# Editing a nanobody against yeast Cdc24

The target was cell division control protein 24 (Cdc24) of Saccharomyces cerevisiae, a nucleotide exchange factor for Cdc42. The sequence used may represent a single domain.

Target sequence: GPLGSILFRISYNNNSNNTSSSEIFTLLVEKVWNFDDLIMAINSKISNTHNNNISPITKIKYQDEDGDFVVLGSDEDWNVAKEMLAENNEKFLNIRLY

Starting nanobody: QVQLVETGGGSVQAGDSLTLSCAASERLPRPYAMGWYRQVPGKEREPVAALNIIFREINYADSVEGRFTISRDNAKNTMYLRMSSLKPEDTAVYYCAAGVSVGILRSETYWGQGTQVTVSS

Predicted starting complex, target first:
Amino acid sequence: GPLGSILFRISYNNNSNNTSSSEIFTLLVEKVWNFDDLIMAINSKISNTHNNNISPITKIKYQDEDGDFVVLGSDEDWNVAKEMLAENNEKFLNIRLY
Amino acid sequence: QVQLVETGGGSVQAGDSLTLSCAASERLPRPYAMGWYRQVPGKEREPVAALNIIFREINYADSVEGRFTISRDNAKNTMYLRMSSLKPEDTAVYYCAAGVSVGILRSETYWGQGTQVTVSS
Repeated sequence: GPLGSILFRISYNNNSNNTSSSEIFTLLVEKVWNFDDLIMAINSKISNTHNNNISPITKIKYQDEDGDFVVLGSDEDWNVAKEMLAENNEKFLNIRLY
Repeated sequence: QVQLVETGGGSVQAGDSLTLSCAASERLPRPYAMGWYRQVPGKEREPVAALNIIFREINYADSVEGRFTISRDNAKNTMYLRMSSLKPEDTAVYYCAAGVSVGILRSETYWGQGTQVTVSS
């Protein structure tokens, strides 16, 4: 629900087929999830659309208050992101896959 | 290194019930989905039931919906397939499978070795 959820707006840079456009999709995640849960949810959402032409993705970043992308790679990073969202009264997080 | 092991197969009569179990030899790293497939000799392996672990979504093949129930015991890392009202056409080798995250956009599928279910009319 709205009290326990954050909307991820996910994009990644995919240069396959020489396009510059980023694919964007959304994923509703629960605040109580740990970082492994986030990875499982992302893989579950994307696995049906993934193909062999996509370059390996090795990291996740989120956009902070200043517009900079910061690594999300641990439970601590996830806690920092959640604290930032709570302090700014935001319920969505822009995510980029690298 | 991780192995899935199916148990509970056997020979039964039409109308009987049977429960299959699938256990992992070690904890699966980041499992996001588990399911059951079946194969009749000379035919392709077909999906029977699937469970999305993180979103708790369940899907069944039309031919088994209403008769089969998939479930999971999170504490024991064991998945079950309860099969009721069995029919001769349910005769097959049943395989369990698990989708496991090995990277952000990378997964692998682990398969069991299979267990035979034979339903006599």

The site centred on the target's helix around D37 to I46. Strand residues L27 and L28 and loop residue W33 lay on one side, with I57 to I60 and L97 on the other. Numbering is sequential along each chain and follows no antibody scheme.

Every structure and binding outcome here came from computation, not experiment. Each design was compared with the parent sequence, the best found up to that point.

## 1. F to W at position 55

The binder's F55, in CDR2, rested against target L27, W33 and A41. With tryptophan there, predicted binding fell below the parent's. No reliable pose emerged, perhaps because the larger ring did not fit.

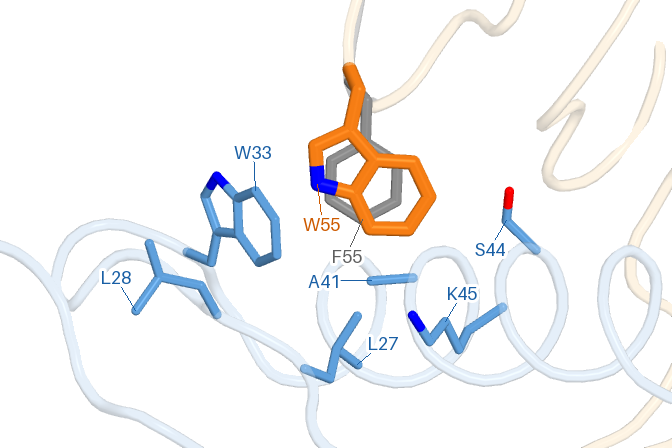
F to W at position 55 near target L27, W33 and A41, with the old side chain gray, the new one orange and target residues blue. Dashes in these pictures mark polar contacts in a single prediction; the text goes by what most predictions agree on, which may be fewer bonds.

## 2. I to K at position 54 and I to W at position 104

The binder's I54 touched target W33, D37 and A41, while I104, in CDR3, met target I39, I57, K59 and I60. With both edits applied, binding was expected to weaken. The complex could not be placed with confidence. Either a charge against nonpolar surface or excess bulk could have been responsible.

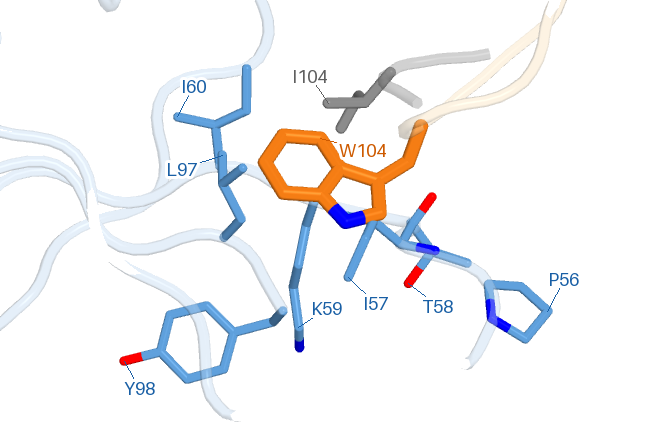
I to W at position 104, overlaid on the parent's pose, near target I57, K59 and I60.

## 3. R to N at position 30 and R to F at position 106

The binder's R30, in CDR1, formed a salt bridge with target D36 and touched M40. Its R106 made a backbone hydrogen bond to target N43. Predicted binding was reduced, and no dependable pose remained. Both edits removed a positive charge, but their effects could not be separated.

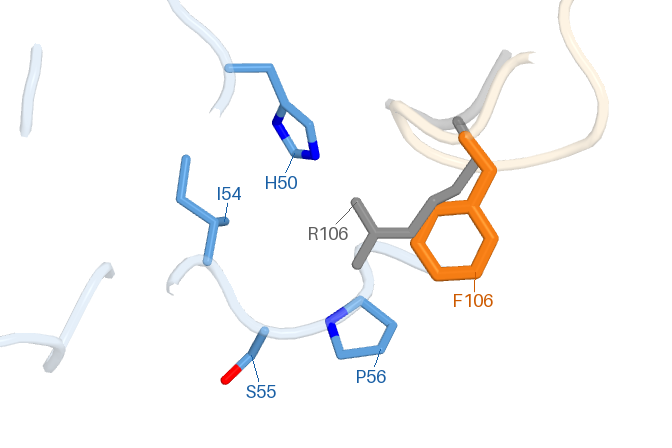
R to F at position 106, overlaid on the parent's pose, near target H50, S55 and P56.

## 4. L to Y at position 105

The binder's L105 sat among target I42, I46, I57 and L97, its backbone hydrogen-bonded to N43. Tyrosine impaired modelled binding and left the pose uncertain. A large ring with a polar tip probably suited this aliphatic hollow poorly.

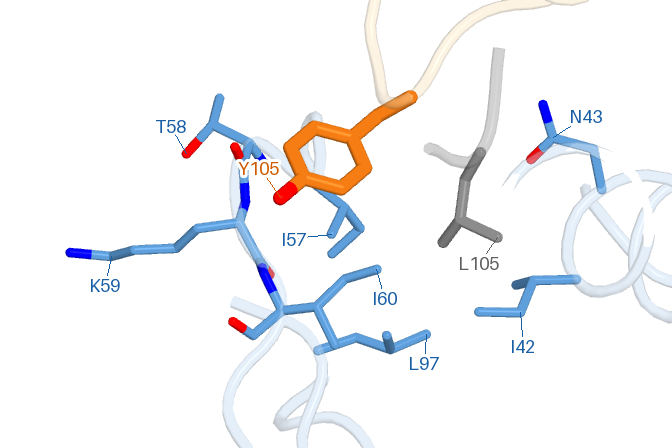
L to Y at position 105, overlaid on the parent's pose, near target I42, I57 and L97.

## 5. I to T at position 54

This edit changed only the isoleucine facing target W33, D37 and A41. Threonine was a predicted setback, with no trustworthy pose. It kept the branched shape but was smaller and more polar, suggesting that nonpolar coverage mattered here.

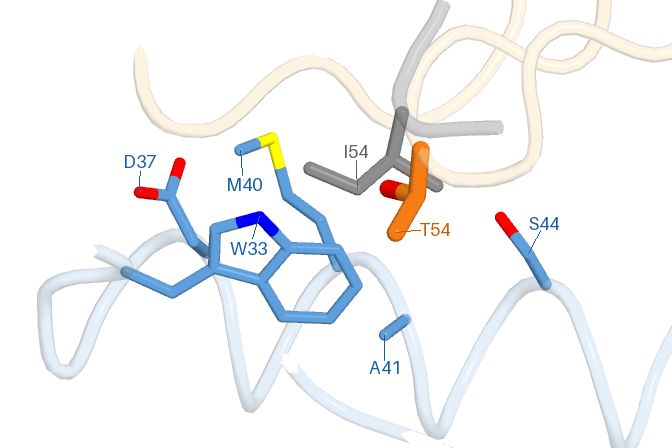
I to T at position 54, beside target W33, D37 and A41.

## 6. S to N at position 101

The binder's S101 hydrogen-bonded to target N43. The asparagine mutant showed diminished binding in the model, and its placement was unresolved. Asparagine can also hydrogen-bond, so serine's short reach may have been what suited this spot.

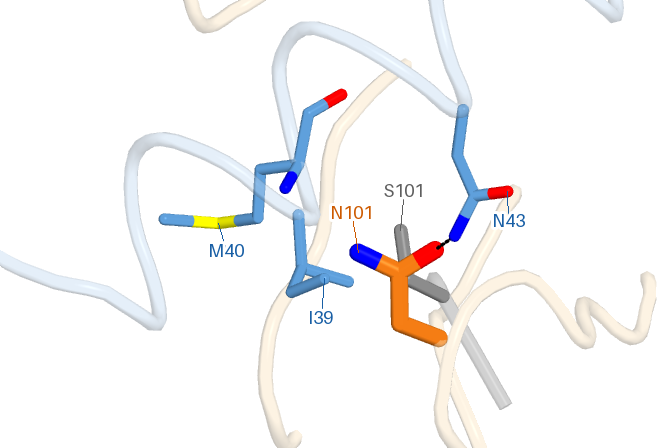
S to N at position 101, beside target I39, M40 and N43.

## 7. P to D at position 31 and G to T at position 103

The binder's P31 only grazed target M40, and G103 made a backbone hydrogen bond to target N43. The pair was a predicted regression and gave no convincing pose. Proline and glycine both shape loops, so either replacement might have disturbed the backbone.

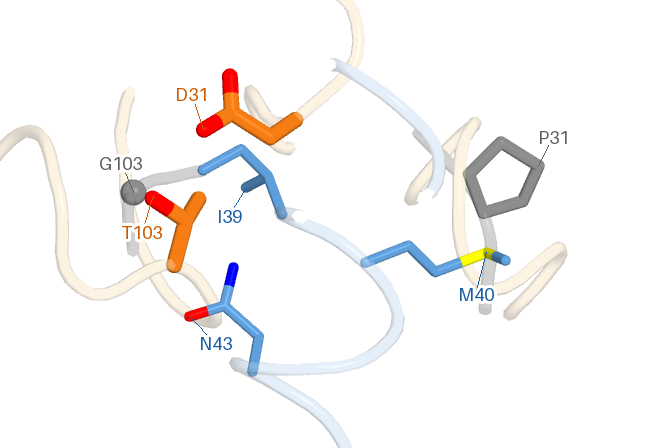
G to T at position 103 and P to D at position 31, with target I39, M40 and N43.

## 8. N to G at position 52

The binder's N52 hydrogen-bonded to target S44. With glycine in its place, binding was expected to weaken. No settled pose was found, plausibly because the edit removed the side chain and loosened CDR2.

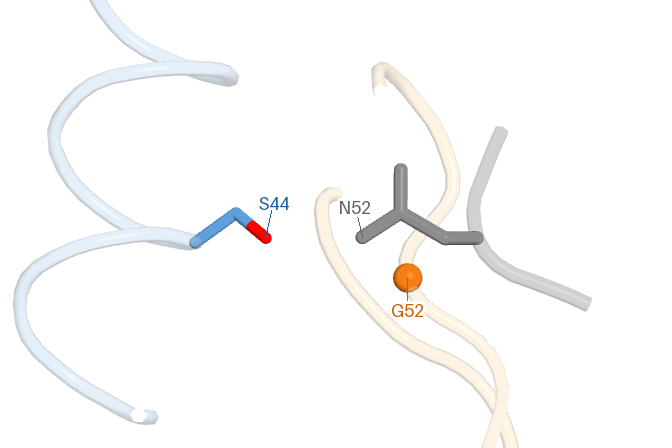
N to G at position 52, beside target S44.

## 9. I to N at position 104

The binder's I104 lay against target I39, I57, K59 and I60. With asparagine, computed binding was reduced and the pose became unreliable. An amide was probably a poor partner for the target's isoleucines.

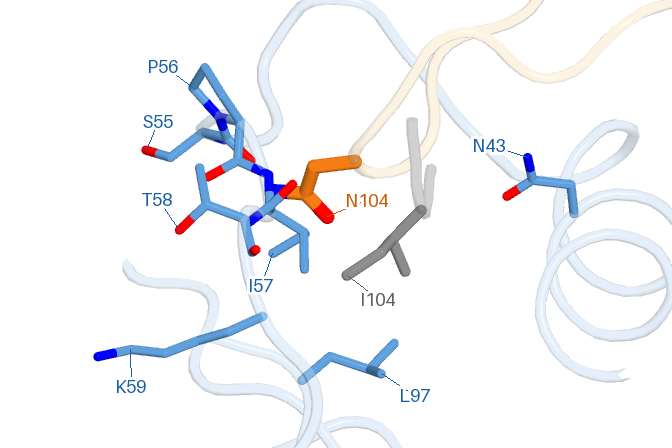
I to N at position 104, overlaid on the parent's pose, near target I57, K59 and L97.

## 10. I to T at position 104

Threonine replaced the same isoleucine, on the patch around target I39 and I60. It impaired predicted binding and yielded no credible pose. Branching alone was apparently insufficient without isoleucine's nonpolar bulk.

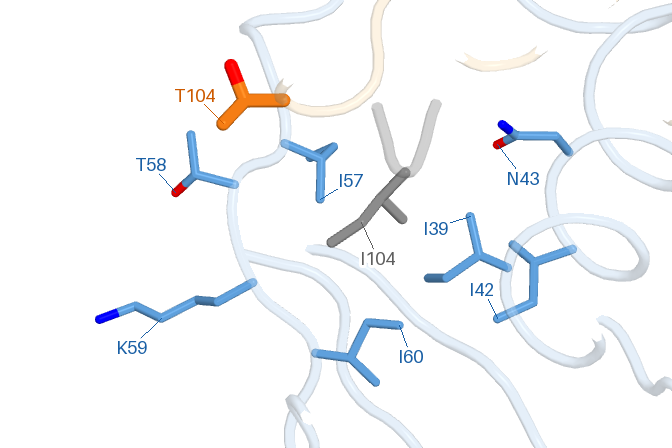
I to T at position 104, overlaid on the parent's pose, near target I39, I57 and I60.

## 11. I to L at position 54 and I to N at position 104

These edits changed the binder's isoleucines facing target W33 and I60, respectively. Together they were a modelled setback, with no firm pose. Asparagine at 104 had already fared worse alone, so little could be learned about leucine at 54.

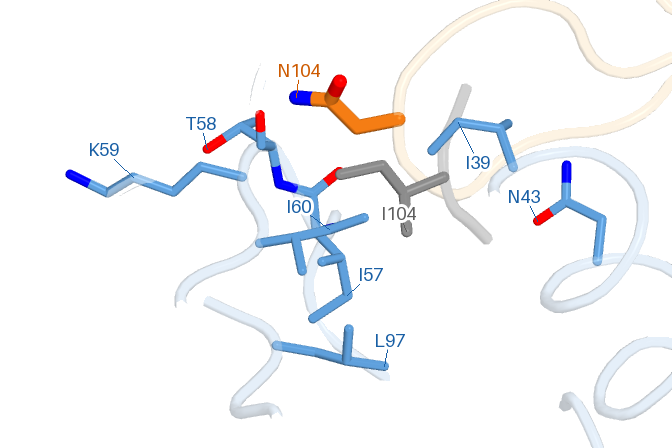
I to N at position 104, overlaid on the parent's pose, near target I39, I57 and I60.

## 12. I to L at position 54 and L to V at position 105

The binder's I54 covered target W33, D37 and A41, and L105 reached target I42, I46, I57 and L97. The double mutant's predicted binding was diminished, and its pose was doubtful. Both residues stayed aliphatic, so shape may have mattered at one position or both.

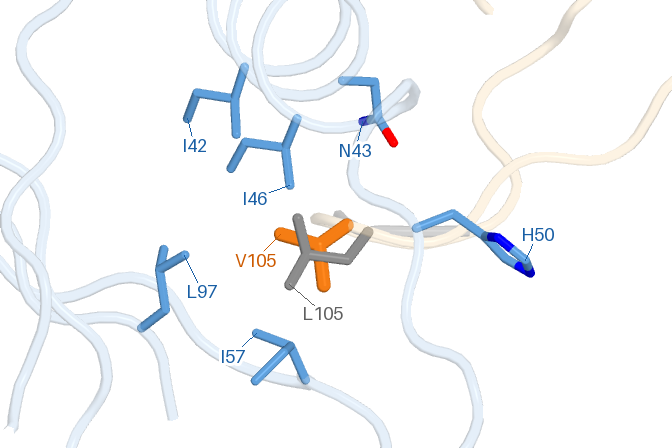
L to V at position 105, near target I42, I46, I57 and L97.

## 13. I to L at position 104 and L to F at position 105

These neighbouring binder residues shared target I57 and between them covered I39, I42, I46 and I60. The design regressed in the prediction and could not be positioned reliably. Preserving hydrophobicity was apparently not enough, though neither edit could be singled out.

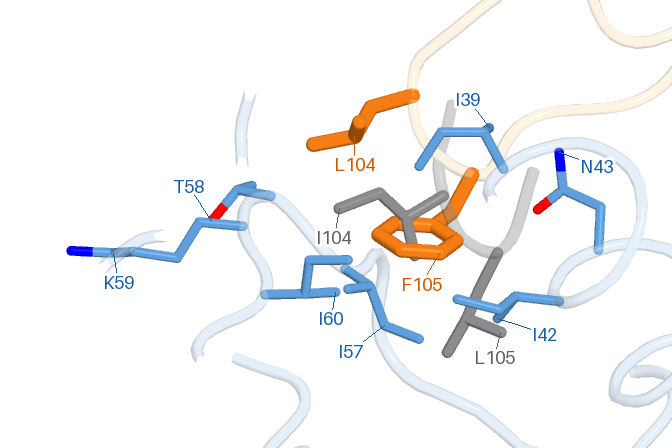
L to F at position 105 and I to L at position 104, near target I39, I42, I57 and I60.

## 14. R to I at position 30 and L to A at position 105

The binder's R30 paired with target D36 and touched M40, while L105 occupied the hollow by target I42 and L97. With both edits, binding was expected to stay about the same, and the parent sequence was kept.

I30 still touched target M40 but had no salt bridge. A105 retained the backbone bond to target N43 and contact with I57. Neither the salt bridge nor a filled hollow seemed essential, although the edits might have offset each other.

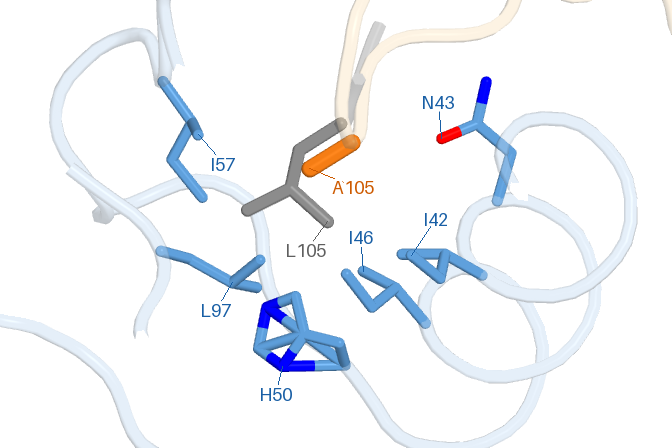
L to A at position 105, near target I42, N43, I46 and I57.

## 15. A to M at position 33 and F to Y at position 55

The binder's A33 had no persistent target contact, and F55 lay against target L27, W33 and A41. Predicted binding was greatly enhanced, and both edits passed into the new parent sequence.

Y55 kept the ring's contacts and added a hydrogen bond to the backbone of target L28. An exposed backbone group beside a nonpolar patch suits tyrosine well, making this a plausible explanation. M33 made no lasting contact, but an indirect contribution could not be excluded.

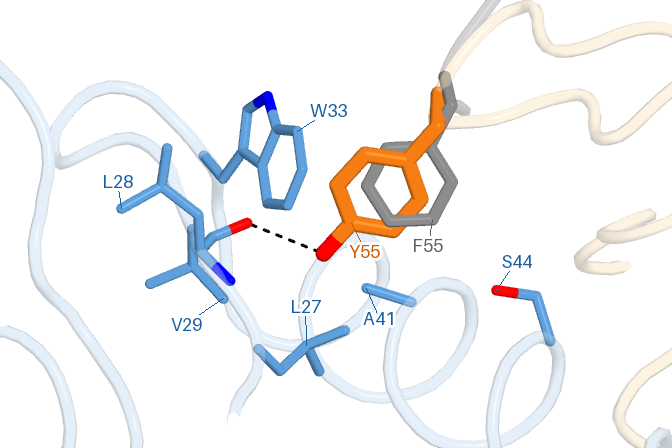
F to Y at position 55, beside target L27, L28, W33 and A41.

## 16. Y to F at position 55 and L to T at position 105

In the new parent, Y55 bonded to target L28 and touched L27, W33 and A41, while L105 touched target I42, I57 and L97. The edits impaired modelled binding.

F55 kept only target W33 and A41, and T105 met target I46 and I57. The result was consistent with a useful tyrosine hydroxyl, but threonine's polarity could also have explained it.

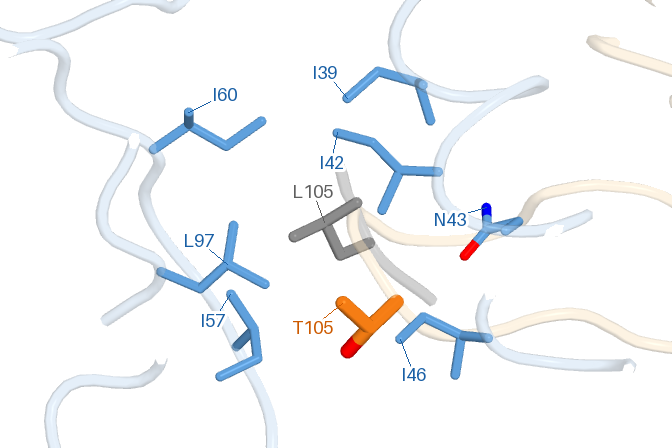
L to T at position 105, near target I42, I46, I57 and L97.

## 17. Y to S at position 55

This edit changed only the tyrosine that linked target L28 with the patch around W33. Serine was a large predicted setback and left no reliable pose. It had a hydroxyl, but presumably neither the reach to L28 nor a ring to cover the patch.

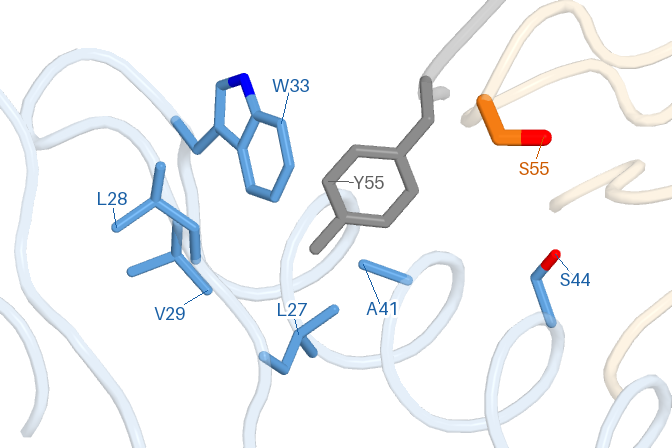
Y to S at position 55, beside target L27, L28, W33 and A41.

## 18. G to L at position 99

The binder's G99, in CDR3, made no consistent target contact. The leucine mutant showed enhanced predicted binding and became the parent sequence.

L99 made no steady contact either. The binder's R30 switched its salt bridge from target D36 to D37, and L105 lost touch with target I57. These shifts did not clearly explain the gain, though leucine may have steadied the loop.

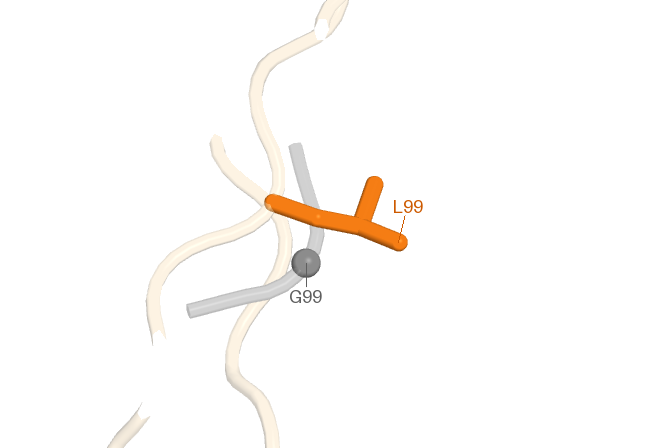
G to L at position 99, with no target residue close enough to be drawn.

## 19. S to H at position 101

The binder's S101 still hydrogen-bonded to target N43. Histidine caused a large regression in predicted binding.

H101 kept that bond and touched target I39, while L105 gained target I42 and I57. However, G103 lost its backbone bond to target N43, and I104 lost target I57 and K59. The bulkier side chain probably displaced the loop, which would also fit the asparagine result.

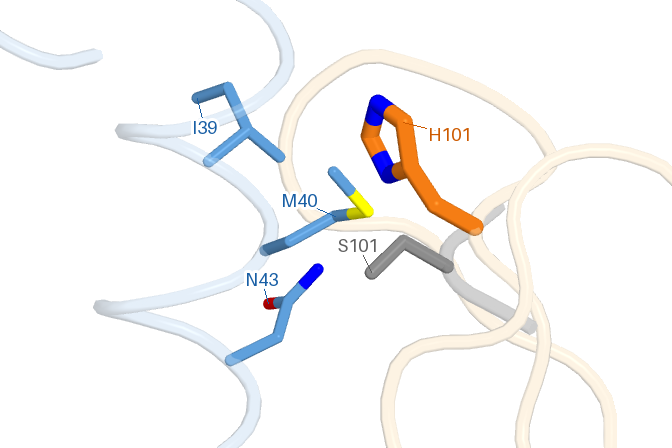
S to H at position 101, beside target I39, M40 and N43.

## The best design

Design 18 was the best overall, carrying A to M at position 33, F to Y at position 55 and G to L at position 99. Its predicted binding was far better than the starting nanobody's, and its interface was modelled with confidence. In that complex, the binder's M33 touched target S44, and its E57 formed a salt bridge with target K45.

Final sequence: QVQLVETGGGSVQAGDSLTLSCAASERLPRPYMMGWYRQVPGKEREPVAALNIIYREINYADSVEGRFTISRDNAKNTMYLRMSSLKPEDTAVYYCAALVSVGILRSETYWGQGTQVTVSS

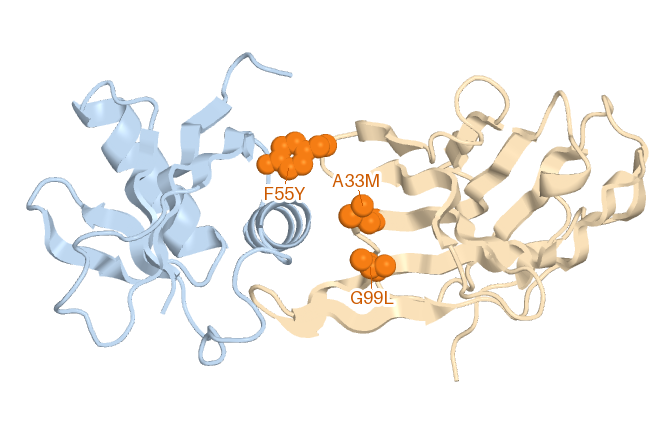
The whole final complex, with the target pale blue, the binder pale orange and side chains that differ from the start as orange spheres.

## What this target wants

The predictions favored nonpolar contacts on both sides of the target helix, with hydrogen bonds along it. In CDR2, that meant I54 against target W33 and A41, N52 bonded to target S44, and a tyrosine at 55 reaching the backbone of target L28. In CDR1, Y32 lay along target M40, N43 and S44, while the salt bridge from R30 appeared less critical.

In CDR3, they favored a small serine at 101 and a loop that presented the backbone of G103, L105 and R106 to target N43. Isoleucine suited position 104, against target I39, I57 and I60. Leucine suited 105, although alanine was tolerated in one paired edit. Leucine at 99 helped without steady target contact, and methionine at 33 was never assessed apart from the tyrosine.

They disfavored polar replacements at 54 and 104, tryptophan or serine at 55, glycine at 52, larger side chains at 101 and tyrosine at 105.